A nanobody against a phosphopantetheine-binding protein from Methylotenera

The target was a small phosphopantetheine-binding protein from Methylotenera. The site was a mostly helical surface formed by segments near both ends of its chain and adjoining loops. Nothing was measured: all structures and effects on binding were computed.

Target sequence: MTINEKKIPSVEEVSNALAKMIADKMEIDITTVLPESNLQELGLDSLDTFDIIFSAEDYFKIKVPNDQVKITTLQDVAVLVHQLILSQKS

Starting nanobody: QVQLVETGGGLVQPGGSLRLSCAASGFNFKYSLMGWARQVPGKGLEWVSYILFLGLTFYQDSVKGRFTISRDNAKSTVYLQMNSLKPEDTAVYYCATIRTDYYSPDVIESWGQGTQVTVSS

Computed backbone of the complex, before any changes:
């Protein structure tokens, strides 16, 4: 194993990247996008959520399956994305 | 302390069914990645199926359509329903979890003791 292999990020690092993607898309202050923030209350509709998922797929080089689960908060997305990173880098 | 306890193994004829259960304790089960791996004689350890936070599932190609993983967060239990069993499914089946910390990139694997499944005429 070489020292140049990609590092698996922490859940916090995934959450921060997603928060930036959301803040940029919604044109809001990133400091208002918290792990407990409800995505719907931040103004995201279903299309916005798909756009965030697509951005996450590109950023983290993962594939999110079509059979999506119920996602309510930033933390939900962050944990799911983190586990996809873990499962697809085995 | 993390504990994973598998039950439900046994001897079954080809074409039969078994349901494995894994009772978990000592960690936040709801947010965990849970899975089943098996040690096939002569082939080493391989992942069979895993289930993510919010119920998203994955399967090894050789078990797709025959095995179903599920979780019950209220009971902190993960299941593997195994149908249409074949002799090549004979293995020790282990329940496992991968845990992470919010701030740390480190991962911790924890494993059960295993339960024997034997598929034979």
């Amino acid at each position: 194993m070489t020292i140049n292999e990609k590092k698996i990020p922490s859940v916090e690092e995934v959450s921060n990247a997603l928060a930036k993607m959301i803040a940029d898309k919604m044109e809001i202050d990133i400091t208002t996008v918290l792990p407990e923030s409800n995505l719907q209350e931040l103004g995201l509709d279903s299309l916005d959520t798909f756009d965030i998922i697509f951005s996450a797929e590109d950023y983290f080089k993962i594939k999110v399956p079509n059979d999506q689960v119920k996602i309510t908060t930033l933390q939900d997305v962050a944990v799911l994305v983190h586990q996809l990173i873990l499962s697809q880098k085995s | 302390q993390v504990q994973l306890v598998e039950t439900g193994g046994g001897l079954v004829q080809p074409g039969g069914s078994l349901r494995l259960s894994c009772a978990a304790s000592g960690f936040n089960f709801k947010y965990s990645l849970m899975g089943w791996a098996r040690q096939v004689p002569g082939k080493g350890l391989e992942w069979v199926s895993y289930i993510l936070f919010l119920g998203l599932t994955f399967y090894q190609d050789s078990v797709k359509g025959r095995f179903t993983i599920s979780r019950d967060n209220a009971k902190s239990t993960v299941y593997l329903q195994m149908n249409s069993l074949k002799p090549e499914d004979t293995a020790v089946y282990y329940c496992a979890t991968i845990r992470t910390d919010y701030y740390s990139p480190d991962v911790i694997e924890s494993w059960g003791q295993g339960t024997q499944v034997t598929v034979s005429s």

Numbering is sequential along each chain, with no antibody scheme. At the start, the binder's CDR1 lay against target Val79 and Gln83, CDR2 spanned that helix and the loop around target Pro65, and CDR3 reached target Val11, Glu12 and His82. Each mutant was built on and compared with the working design, the best so far, and its changes were kept only where stated.

1. Phe53His and Asp101Asn were made in the starting binder. Phe53 had rested on target Asp76 and Val79, with a backbone hydrogen bond to Gln83, while Asp101 only grazed target Val11. Predicted binding was improved, and both changes were kept. His53 preserved the old contacts, and Asn101 had no lasting partner. Binder Leu54 gained contact with target Asp76, while binder Phe58 eased off target Leu84. A smaller, polar ring may suit the neighboring carboxylate, though neither change was tested alone.

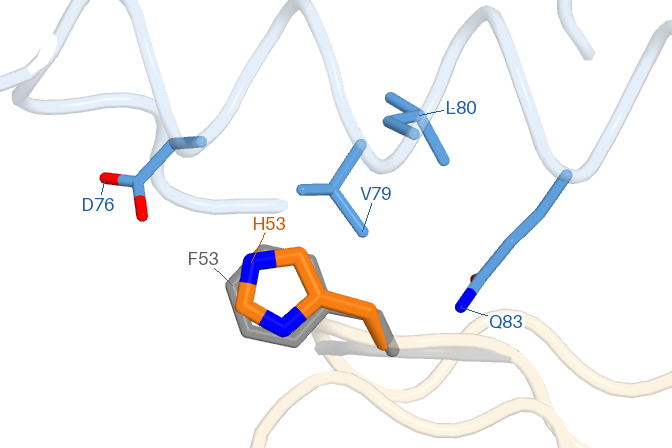
Binder change Phe53His, with the old side chain gray, the new one orange, and target Asp76, Val79, Leu80 and Gln83 blue. The close-ups each come from a single predicted structure, whose polar contacts are dashed; the text goes by what most predictions agree on, which may be fewer bonds.

2. Tyr102Ser and Val107Pro both fell in CDR3. Tyr102 had lain against target Val11 and Glu12, hydrogen-bonded backbone to backbone, and Val107 against target Leu86. The predicted effect was strongly negative, and no reliable complex emerged. Serine may have removed ring packing that supported the backbone pairing, or proline may have bent the loop.

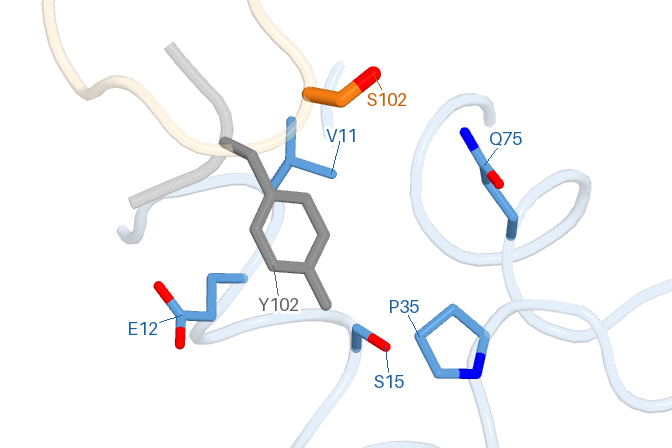
Binder change Tyr102Ser beside target Val11, Glu12 and Ser15.

3. Leu54Tyr replaced a CDR2 residue touching target Asp76 and Leu80, while Tyr102Phe took the hydroxyl from the ring at target Val11 and Glu12. The mutant was predicted to bind much worse, and its placement was uncertain. Crowding at position 54 and loss of the hydroxyl were both possible causes.

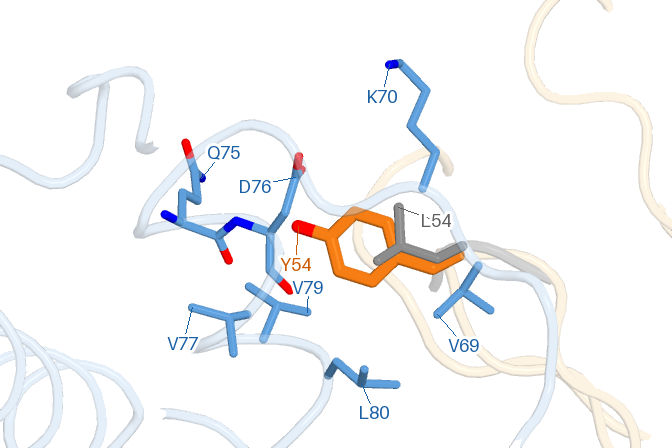
Binder change Leu54Tyr among target Val69, Asp76 and Leu80.

4. His53Phe, Phe58Tyr and Thr100Val were combined. His53 had contacted target Asp76, Val79 and Gln83, Phe58 had brushed target Pro65 and Leu84, and Thr100 had met target His82. Predicted binding was reduced. Phe53 and Val100 retained their predecessors' contacts, but Tyr58 held none, and binder Leu54 lost target Asp76. That contact had now come and gone with His53, hinting that histidine helped position its neighbor.

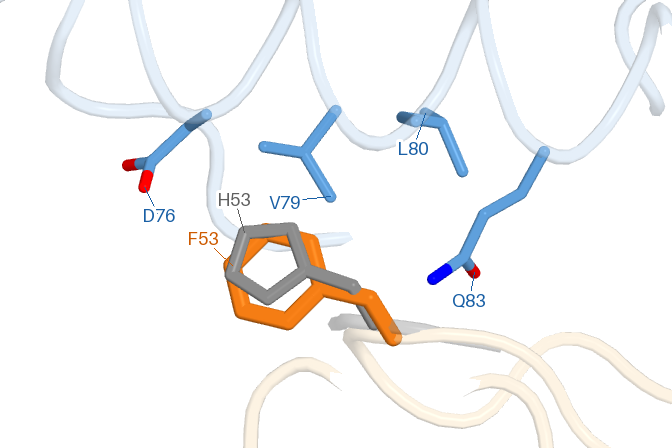
Binder change His53Phe with target Asp76, Val79, Leu80 and Gln83.

5. Ser32Ile enlarged a CDR1 residue that scarcely reached target Gln83, and Leu56Met altered a CDR2 residue nestled among target Pro65, Asp67, Val69 and Leu80. The pair was computed to be highly unfavorable, leaving no dependable binding geometry. Flexible methionine may have fitted this largely nonpolar patch less well than branched leucine, or isoleucine may have crowded CDR1.

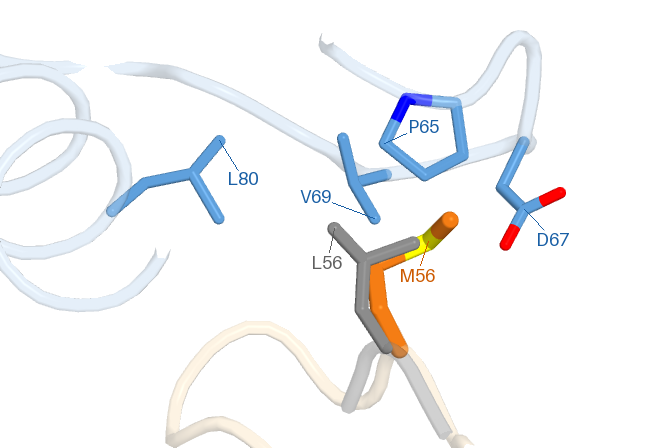
Binder change Leu56Met among target Pro65, Asp67, Val69 and Leu80.

6. Tyr31Lys, Leu33His and His53Tyr changed three binder residues surrounding target Gln83. Leu33 had leaned on it, and the other two had hydrogen-bonded to it through their backbones, with Tyr31 also covering target Gln75 and Val79. Predicted binding was sharply reduced, and the new contacts could not be trusted. Added polarity at 31 and 33, or bulk at 53, may have spoiled the fit against the helix.

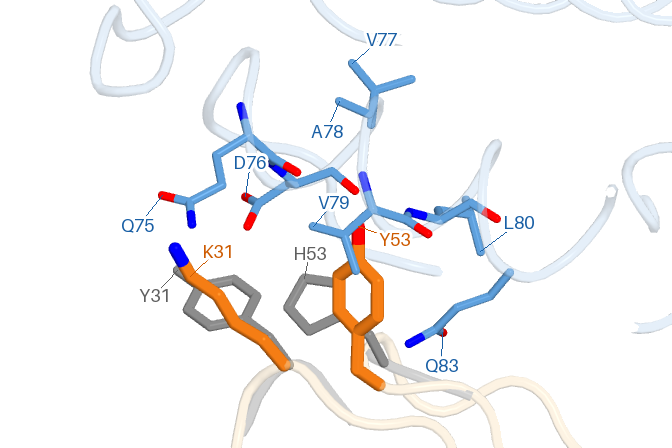
Binder changes His53Tyr and Tyr31Lys near target Gln75, Asp76, Val79 and Gln83.

7. Tyr31Ala removed the ring lying on target Gln75 and Val79, and Ser104Pro replaced a CDR3 residue in glancing contact with target Ser10. Together they were predicted to be severely deleterious. The binder had no well-defined position, perhaps because alanine left the helix uncovered or proline restricted CDR3.

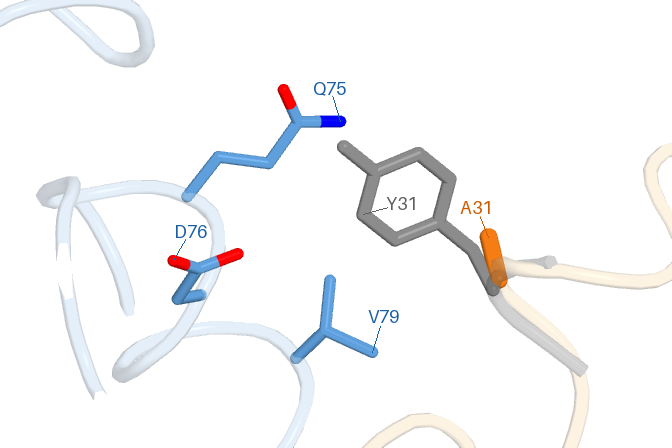
Binder change Tyr31Ala beside target Gln75, Asp76 and Val79.

8. Arg99Pro was a single change at a CDR3 residue with no persistent target contact. Its predicted effect was strongly negative, and the complex became uncertain. With no direct contact to lose, the likely cause was loop shape: proline limits backbone rotation and lacks an amide hydrogen to donate.

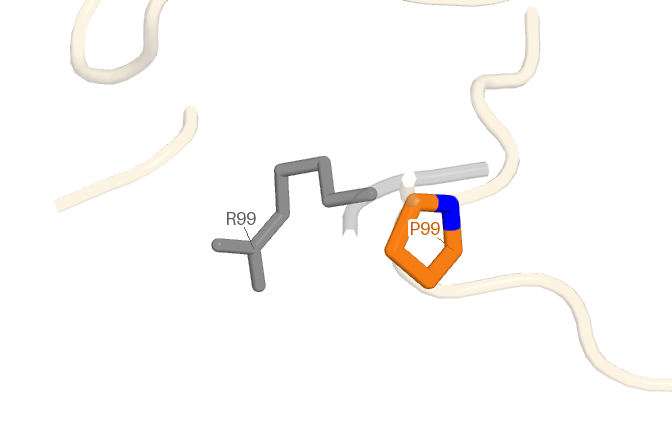
Binder change Arg99Pro, with no target residue near enough to draw.

9. Tyr50Pro and Leu56Thr altered CDR2, where Tyr50 had rested on target Ser87 and Leu56 on the patch around target Pro65 and Val69. This mutant was predicted to bind far worse and could not be placed reliably. Proline may have disturbed the strand leading into the loop, while threonine offered less nonpolar surface.

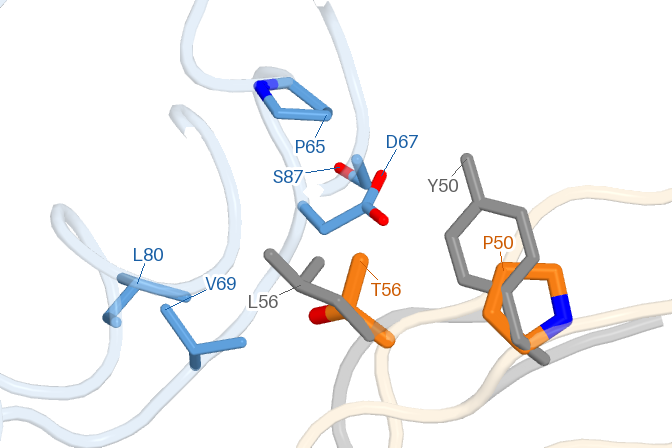
Binder changes Leu56Thr and Tyr50Pro with target Pro65, Val69 and Ser87.

10. Ile98Leu, Tyr102Thr and Tyr103Pro were made in CDR3. Ile98 had skimmed target Leu86, both tyrosines had contacted target Glu12, and Tyr102 also target Val11. The combination was computed to be very unfavorable, with no convincing interface. Losing both rings and constraining the backbone plausibly undid the pairing with the target's first helix.

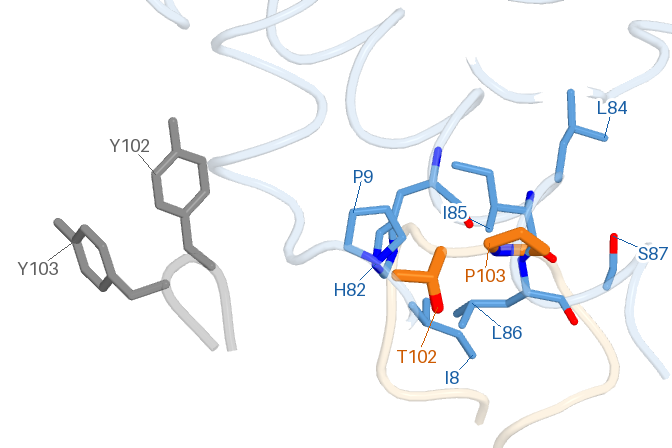
Binder changes Tyr102Thr and Tyr103Pro with target Ile8, Pro9, His82 and Leu86.

11. Leu52Lys, His53Lys and Leu54Gly replaced consecutive CDR2 residues. Leu52 had touched target Gln83 and Leu84, and the other two had covered target Asp76, Val79 and Leu80. Predicted binding was greatly reduced, and no clear arrangement remained. Burying two charges would probably be costly even near an aspartate, and glycine had no side chain to contribute.

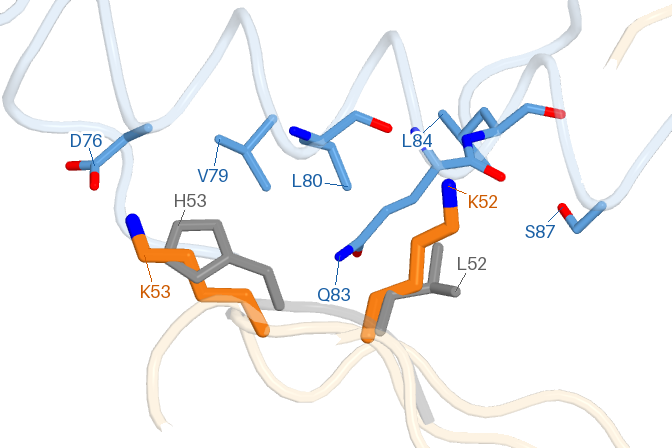
Binder changes Leu52Lys and His53Lys along target Asp76, Leu80, Gln83 and Leu84.

12. Leu33Pro, Thr100Ile and Ser104Arg affected residues that had met target Gln83, His82 and, faintly, Ser10, respectively. The set was predicted to be highly deleterious, and the binder's orientation was unresolved. Proline distorting the end of CDR1 was one plausible cause, but the larger CDR3 side chains could also have interfered.

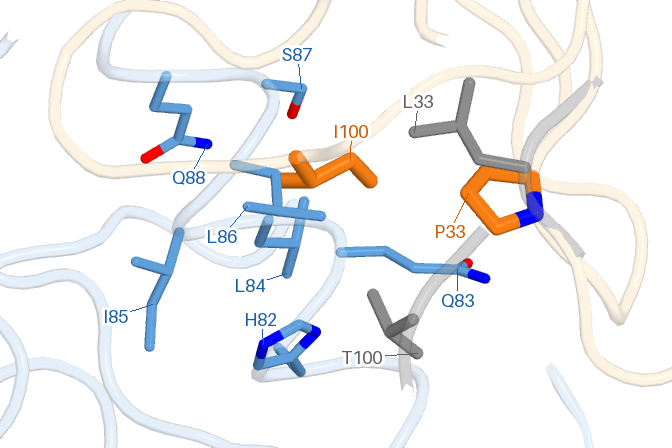
Binder changes Thr100Ile and Leu33Pro near target His82, Gln83 and Leu86.

13. Arg99Gln exchanged the CDR3 arginine, which lacked a stable target partner, for a neutral amide. The change was predicted to be beneficial and entered the working design. Gln99 had no stable partner either, so contacts did not explain the gain. An effect on charge or loop shape was possible, since glutamine, unlike proline, removed the charge without locking the backbone.

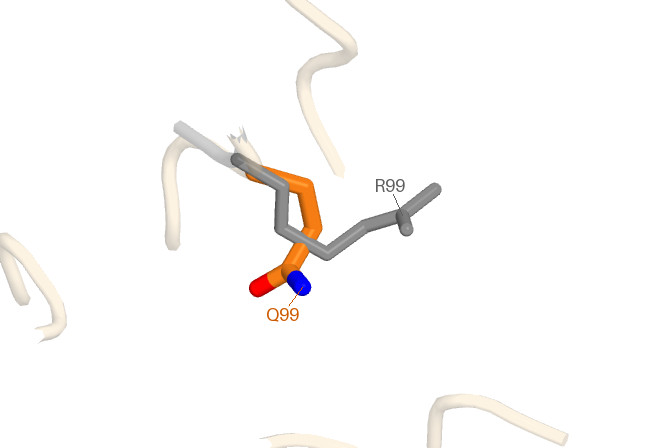
Binder change Arg99Gln, with no target residue within drawing range.

14. Tyr31Leu, Thr57Pro and Thr100Val placed one change in each CDR. Tyr31 had covered target Gln75 and Val79, Thr57 had no regular contact, and Thr100 had touched target His82. The predicted effect was positive, and all three were carried forward. Leu31 kept target Gln75 and the backbone bond to Gln83 but gave up Val79. Pro57 grazed target Asp67, Val100 stayed on target His82, and binder His53 gained a hydrogen bond to the backbone of target Leu80. CDR2 may have settled more closely, although no single change could be credited, and Val100 had also appeared in the unfavorable fourth mutant.

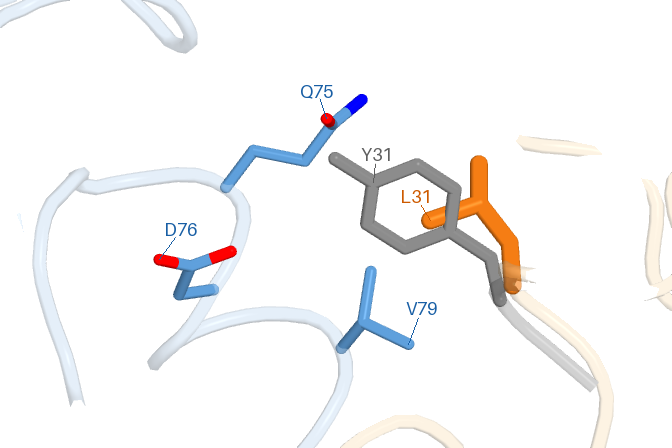
Binder change Tyr31Leu beside target Gln75, Asp76 and Val79.

15. Leu52His, Leu54Gly and Tyr102Trp were introduced together. Leu52 had lain on target Gln83 and Leu84, Leu54 on target Val69 and Asp76, and Tyr102 on target Val11 and Glu12. The mutant was predicted to bind much worse, without a trustworthy placement. As in the eleventh mutant, losing both leucines probably stripped nonpolar packing from CDR2, and tryptophan may also have been too large.

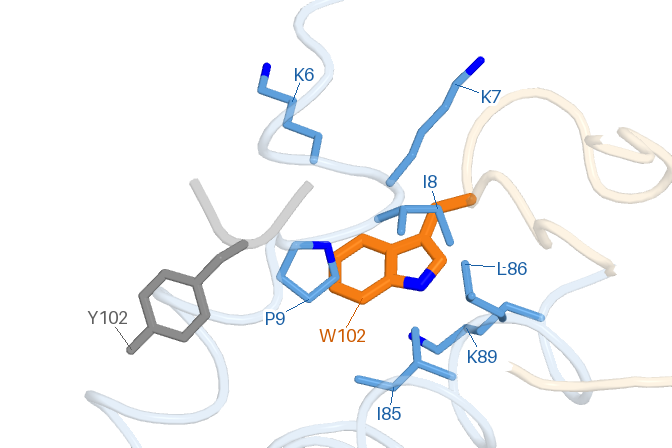
Binder change Tyr102Trp with target Lys7, Ile8, Pro9 and Leu86.

16. Tyr50Glu and Leu52Ser changed the CDR2 residues that had covered target Gln83, Leu84 and Ser87. They were computed to be strongly unfavorable, and the interface was left undefined. A carboxylate and a small hydroxyl were probably poor substitutes for a ring and a hydrocarbon chain here.

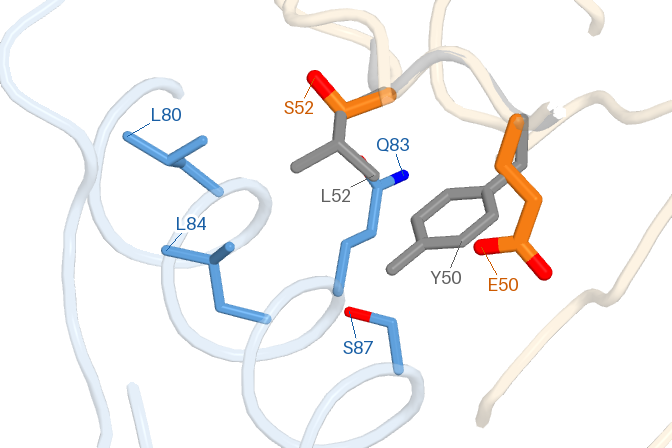
Binder changes Tyr50Glu and Leu52Ser facing target Leu80, Gln83, Leu84 and Ser87.

17. Tyr50Trp and Leu52Phe enlarged the same pair, over target Gln83, Leu84 and Ser87. Predicted binding was greatly reduced. Phe52 additionally reached target Leu80 and Ser87, but Trp50 hardly met the serine. Binder His53 gained a hydrogen bond to target Gln83 while losing its packing on target Asp76 and its bond to the Leu80 backbone, and binder Phe58 lost contact with target Leu84. The extra bulk appeared to displace its neighbors.

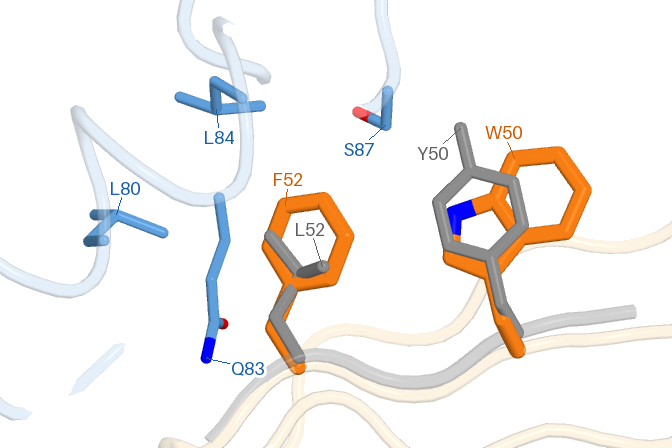
Binder changes Leu52Phe and Tyr50Trp facing target Leu80, Gln83, Leu84 and Ser87.

18. Leu33Gln alone replaced the CDR1 leucine leaning on target Gln83. The predicted effect was strongly negative. Gln33 made only marginal contact there, although binder Val100 gained contact with target Val11. Leucine probably supplied a nonpolar surface against the target glutamine that a second amide could not reproduce.

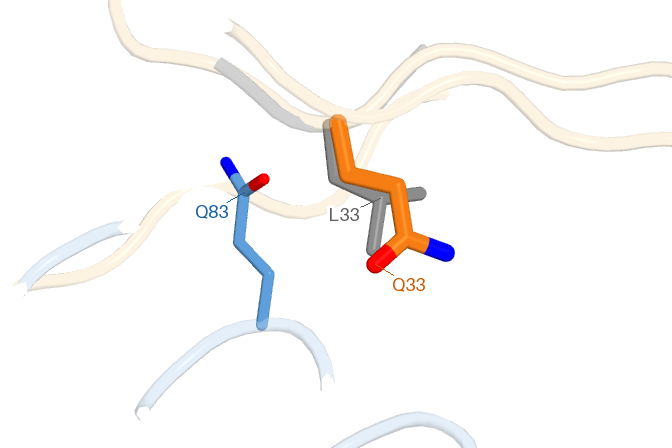
Binder change Leu33Gln beside target Gln83.

The best design was the fourteenth mutant, carrying Tyr31Leu, Phe53His, Thr57Pro, Arg99Gln, Thr100Val and Asp101Asn. It was predicted to bind far better than the starting nanobody, and its interface was modelled with confidence.

Final sequence: QVQLVETGGGLVQPGGSLRLSCAASGFNFKLSLMGWARQVPGKGLEWVSYILHLGLPFYQDSVKGRFTISRDNAKSTVYLQMNSLKPEDTAVYYCATIQVNYYSPDVIESWGQGTQVTVSS

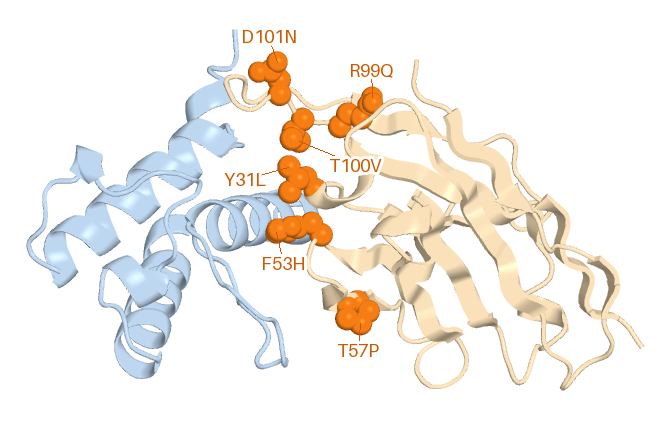
The whole final complex, with the target pale blue, the binder pale orange and side chains that differ from the start as orange spheres.

The predictions favored a binder that enclosed target Gln83 with backbone hydrogen bonds from positions 31 and 53 and leucines at 33 and 52. Of these, only Leu33 was tested alone. The favored binder had leucine at 31 against target Gln75 and histidine at 53, hydrogen-bonded to the backbones of target Asp76 and Leu80. Its nonpolar Leu54, Leu56 and Phe58 covered target Pro65, Val69 and Leu84, and its Tyr50 lay on target Ser87. In CDR3, the predictions favored tyrosines at 102 and 103 against target Val11 and Glu12, accepted threonine or valine at 100, and preferred glutamine to arginine at 99.

The predictions argued most directly against glutamine at 33 and proline at 99. Combinations that made binder Leu52 polar or bulkier, or that replaced Leu54, Leu56 or Tyr102, were also disfavored. Proline was accommodated at 57, on the edge of the interface, but every mutant that introduced it elsewhere was predicted to bind far worse.